Side-chain substitutions in a minibinder against ribosome-binding factor A

The binder covers a surface of ribosome-binding factor A, from the Terrabacteria group, that runs from a pair of strands and their phenylalanine-bearing loops to the helix at the end of the chain.

Target sequence: MSQIRANRVAEEIKKVMGEVISHKLKDPRVGFVTITDVEVTGDLQQAKVFLTVFGDTKKEEETLAGLEKAKGFIRSEVGKQIRLRKTPELIFEIDRAIETGNRIERLIYELNQSEE

The starting design is a helical minibinder of 90 residues: SLEERILMILFKEYGFGPELEGLANILTRKHLAAEREGKSDEETINIAMQAVKEYLGERATNEPVEEIMNKLVLIFTEYRRIMKRLEANQ

All structures and binding outcomes here are computed, not measured. Each variant makes one substitution in the parent, the best design up to that point, and is compared with it.

1. Is complex formation with the target favoured or disfavoured by I6→F, in binder helix 1? Prediction: Neither; formation is essentially unaffected, and the parent stays. Phenylalanine lies against target L111, as isoleucine does. Other contacts come and go, but the larger ring brings no evident advantage.

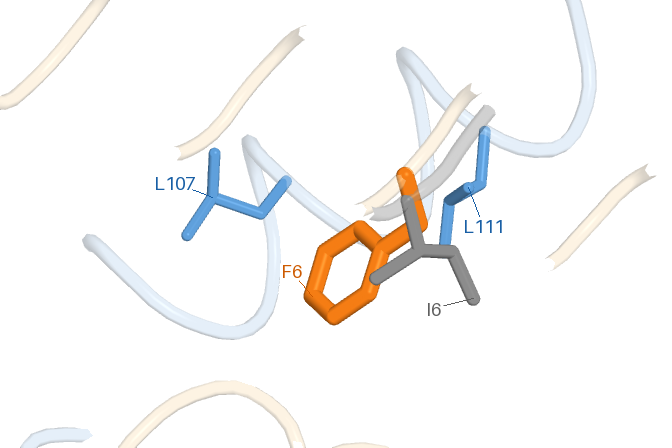
I6→F beside target L107 and L111, with the old side chain gray, the new one orange and target residues blue. Here and below, any dashes link polar atoms that lie close in one sampled model; the text goes by what most predictions agree on, which may be fewer bonds.

2. Would E66→D, in helix 4, strengthen how the binder grips the target? Prediction: Yes, it strengthens modelled binding. Glutamate only grazes target G18, E19, S22 and H23, whereas aspartate rests against H23 and hydrogen-bonds to it. Binder N62 also meets that histidine. The shorter side chain probably places the same charge where it can be used, and this variant becomes the parent.

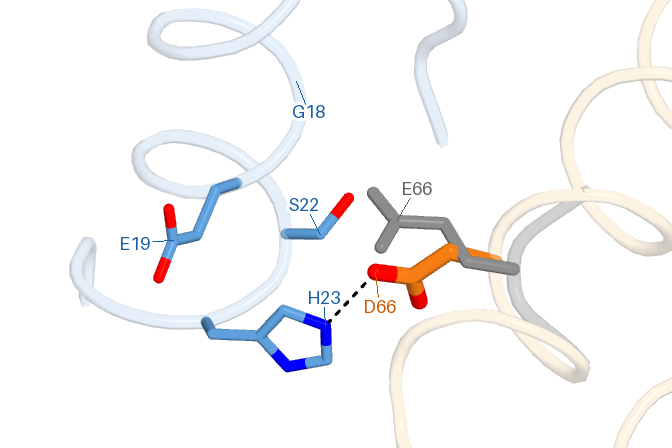
E66→D with target G18, E19, S22 and H23.

3. Can I order E42→D, in binder helix 3, without worrying about losing binding? Prediction: No, binding likely drops, so E42 stays. Glutamate has no lasting contact with the target, while aspartate forms a salt bridge with target K59. The contacts do not explain the decline.

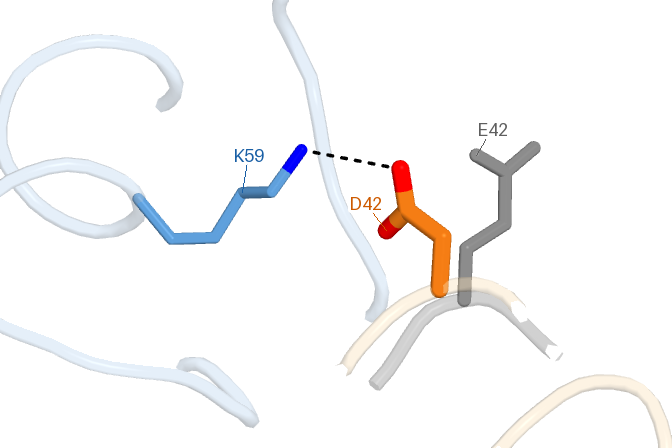
E42→D with target K59.

4. True or false: the D41→A variant, altered in binder helix 3, would outperform the parent in binding the target. Prediction: False, it would underperform. Aspartate sits against target F54 and G55, and alanine keeps only F54. Further away, binder M69 loses target F32, and binder E78 and R81 no longer lean on target I98. Aspartate may help seat the binder on the loop, and it is retained.

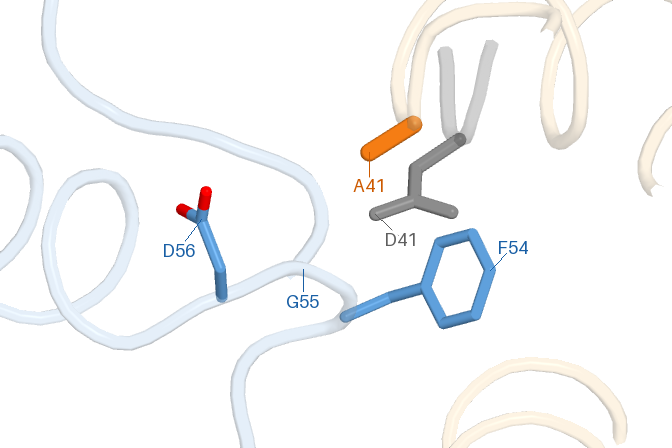
D41→A with target F54, G55 and D56.

5. Is binding lost with M69→D, in binder helix 4? Prediction: Yes, computed binding declines sharply, and M69 is kept. Methionine lies against target F32, but the aspartate variant cannot be placed reliably on the target, so its contacts are unknown. A short, charged group is probably a poor substitute for a flexible nonpolar chain beside an aromatic ring.

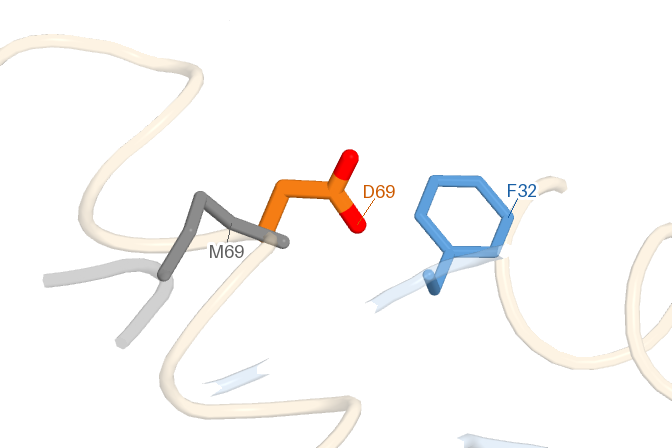
M69→D with target F32.

6. Does E78→Y, in binder helix 4, favour or disfavour complex formation? Prediction: Neither; it is about as favourable as before, and the parent stays. Glutamate touches target I98 and forms a salt bridge with target R103. Tyrosine keeps I98 and trades the bridge for contact with target I104, while binder M69 loses target F32. The new packing may roughly offset those losses.

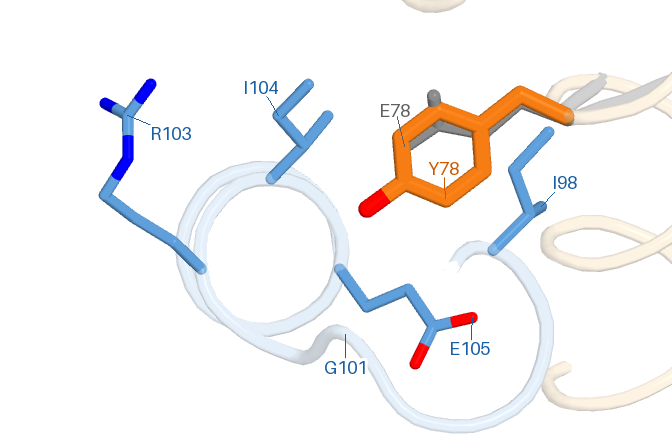
E78→Y with target I98, R103 and I104.

7. Would R81→N, in helix 4, tighten the binder's grip? Prediction: No, it is expected to weaken it, and the substitution is dropped. Arginine lies along target I98 and E99 and hydrogen-bonds to the backbone of target I98 and G101. Asparagine merely brushes target I98, E99 and I104, which suggests it is too short and polar to engage this patch well.

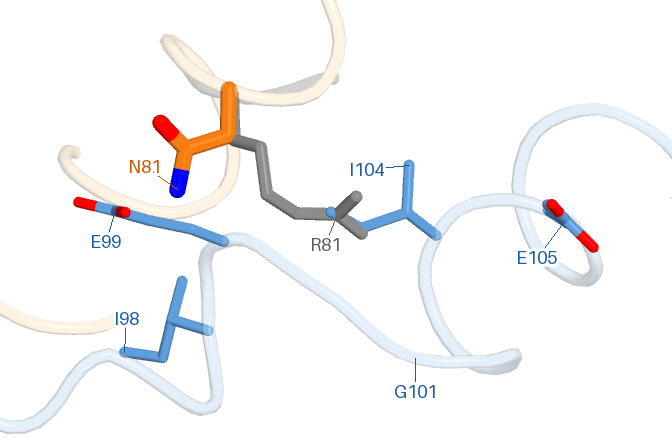
R81→N with target I98, E99, G101 and I104.

8. Can I order I6→L, in binder helix 1, without risking binding? Prediction: Yes, binding should hold steady. In this parent isoleucine touches target I108, and leucine meets target L111 instead. Binder R5 gains a hydrogen bond to target S114, while some packing on target I98 is lost. The position seems tolerant of different hydrophobic shapes, and I6 stays.

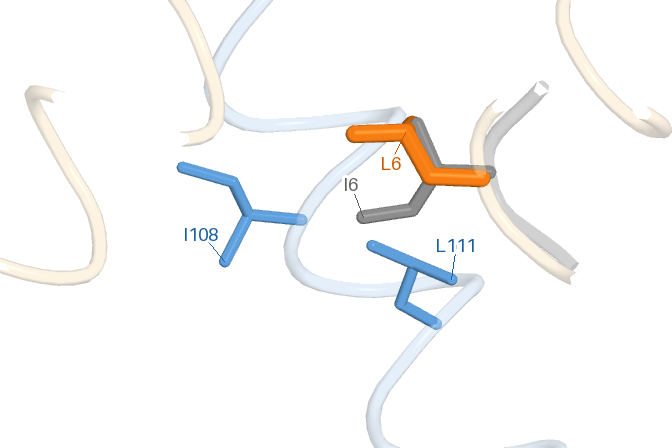
I6→L with target I108 and L111.

9. True or false: I45→S, in binder helix 3, would give a better binder than the parent. Prediction: False, it would fall far short, and the parent is kept. Isoleucine nestles against both F32 and F54 of the target. With serine, no dependable arrangement of the complex emerges, plausibly because a small polar side chain cannot cover these rings.

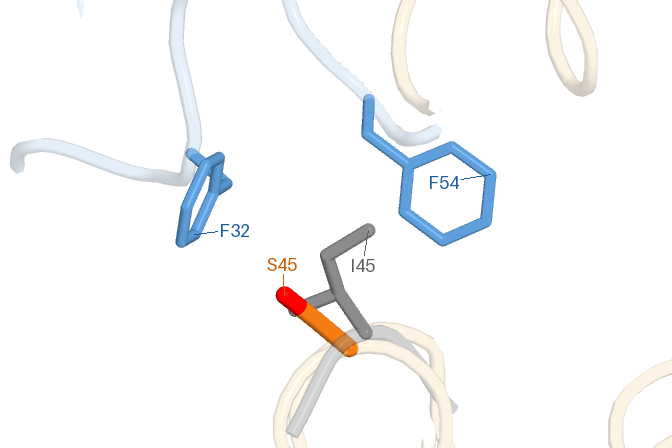
I45→S, overlaid on the parent's pose, with target F32 and F54.

10. Is binding lost with L86→Y, near the end of binder helix 4? Prediction: No, it is preserved. Leucine and tyrosine both rest on target I108, so the ring and its hydroxyl appear to add little. The parent keeps L86.

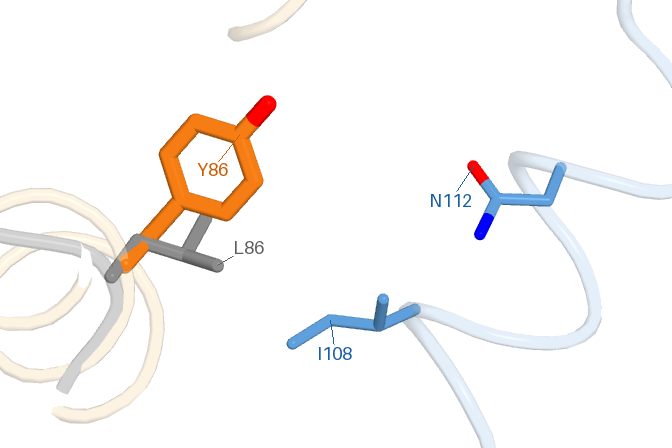
L86→Y with target I108 and N112.

11. Is complex formation favoured or disfavoured by R81→I, in binder helix 4? Prediction: Favoured, and this variant becomes the parent. Isoleucine gives up arginine's hydrogen bonds to the target backbone, but stays against target I98 and E99 and adds I104. In helix 1, binder L10 now meets target L107, and binder E13 and Y14 press on target R103, although binder R5 loses a salt bridge to target E115. Taken with the asparagine result, this suggests that close nonpolar packing matters more here than hydrogen bonding.

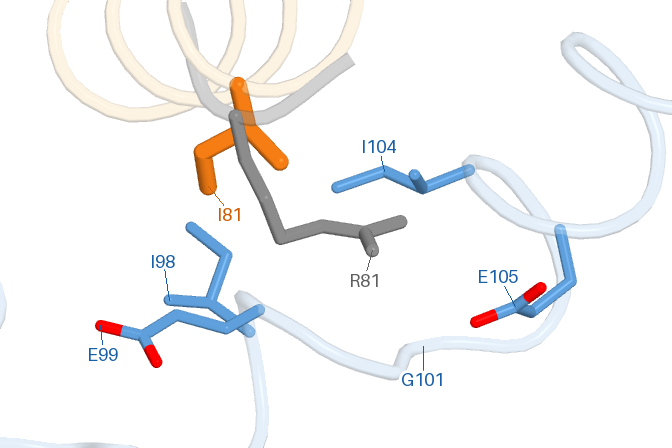
R81→I with target I98, E99, G101 and I104.

12. Would I45→V, in helix 3, strengthen the binder's hold on the target? Prediction: No, it weakens the modelled hold, so the parent stays. Valine still reaches target F32 and F54, but binder V73 loses touch with F54. Being one carbon smaller than isoleucine, valine may fill the space by the rings less completely.

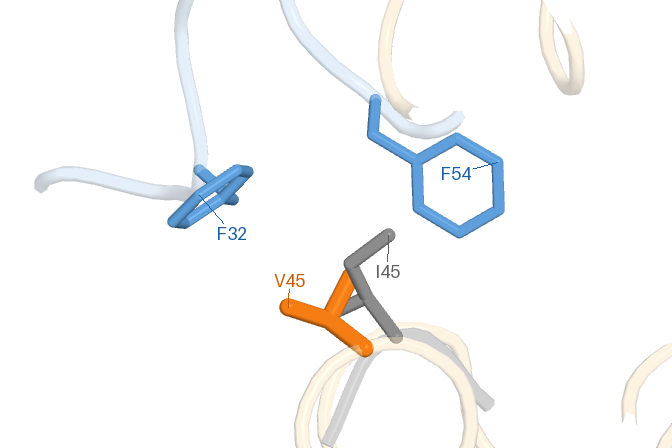
I45→V with target F32 and F54.

13. Can I order I45→M, at the same binder position, without worrying about losing binding? Prediction: Yes, binding should improve, and the variant becomes the parent. Methionine keeps the contacts with target F32 and F54. Binder V73 exchanges target F54 for V33, binder N70 loses a hydrogen bond to target T34, and binder D41 is no longer close to the like charge of target D56. Since V73 also loses F54 in the valine variant, that loss alone cannot decide the outcome. A longer, more flexible side chain probably fits the rings better, and reduced repulsion may help.

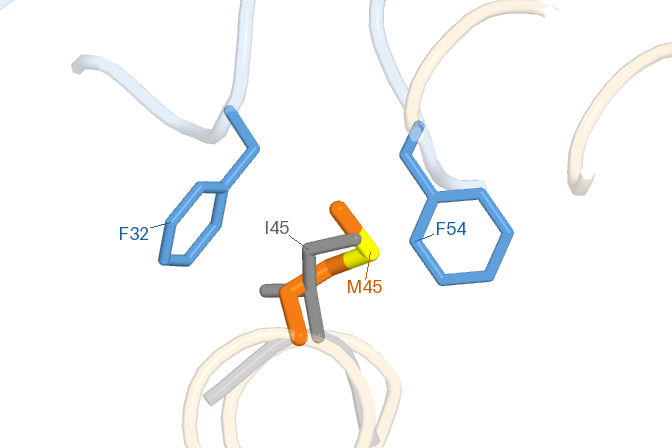
I45→M with target F32 and F54.

14. True or false: the V73→R variant, altered in binder helix 4, would outperform the parent. Prediction: False, it would underperform by a wide margin, and V73 stays. Valine sits among target F32, V33, T34 and T52. Arginine keeps F32 and V33 and hydrogen-bonds to T34 and the V33 backbone, but gives up the packing on T34 and T52. Among other shifts, binder M69 loses target F32 and binder N62 loses target H23. The new bonds probably cannot repay the cost of crowding a long, charged side chain into this site.

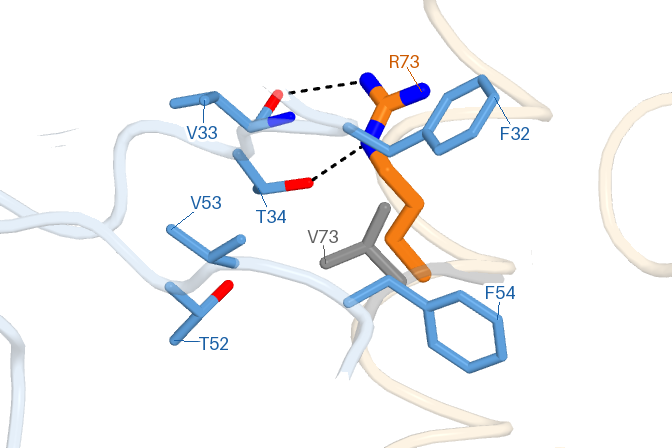
V73→R with target F32, V33, T34 and T52.

15. Is binding lost with Y14→Q, in binder helix 1? Prediction: No, it is expected to stay about level, and the parent keeps Y14. Tyrosine lies against target R103 and hydrogen-bonds to it, while glutamine finds no consistent partner. The salt bridge from binder E13 to target R106 and the contact of binder D41 with target G55 also disappear, so these interactions seem dispensable in this parent.

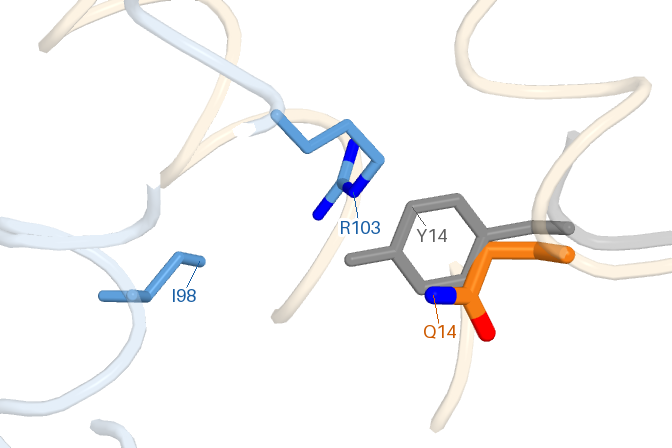
Y14→Q with target I98 and R103.

16. Does R85→I, in binder helix 4, favour or disfavour complex formation? Prediction: Neither; formation is much the same, and R85 stays. Arginine forms a salt bridge with target E105, hydrogen-bonds to the backbone of target E99 and touches target I108. Isoleucine retains only I108. The polar links may bring little net gain because they compete with water.

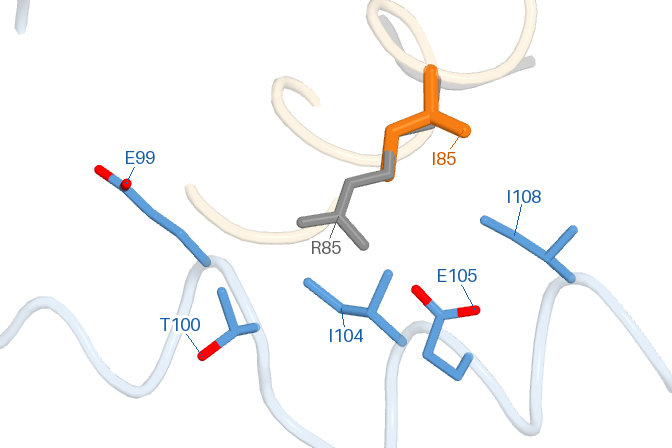
R85→I with target E99, E105 and I108.

The best design overall is variant 13, which carries I45→M + E66→D + R81→I. It is predicted to bind far better than the starting design, and its interface is modelled with confidence.

Final sequence: SLEERILMILFKEYGFGPELEGLANILTRKHLAAEREGKSDEETMNIAMQAVKEYLGERATNEPVDEIMNKLVLIFTEYRIIMKRLEANQ

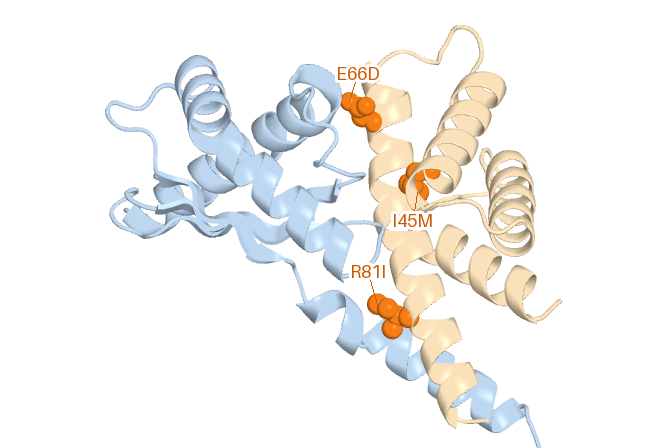
The whole final complex, with the target pale blue, the binder pale orange and side chains that differ from the start as orange spheres.

The predictions favour a binder that covers target F32, F54 and the neighbouring strands with well-fitted nonpolar side chains. Binder positions 45, 69 and 73 appear to carry this part of the interface. Methionine does best of the residues tried at 45, followed by isoleucine, with methionine retained at 69 and compact valine at 73. On either side of this core, the predictions favour aspartate at binder position 66, hydrogen-bonded to target H23, and isoleucine at 81, against target I98, E99 and I104. They also favour keeping binder D41 and E42.

Binder positions 6, 14, 78, 85 and 86 accept the substitutions tried with little predicted change. The changes to avoid most are polar or charged residues in the core, such as serine at 45, aspartate at 69 and arginine at 73. Valine at 45 and asparagine at 81 also lower predicted binding. An extra hydrogen bond or salt bridge is no guarantee of a predicted gain on this surface, especially when it displaces close packing.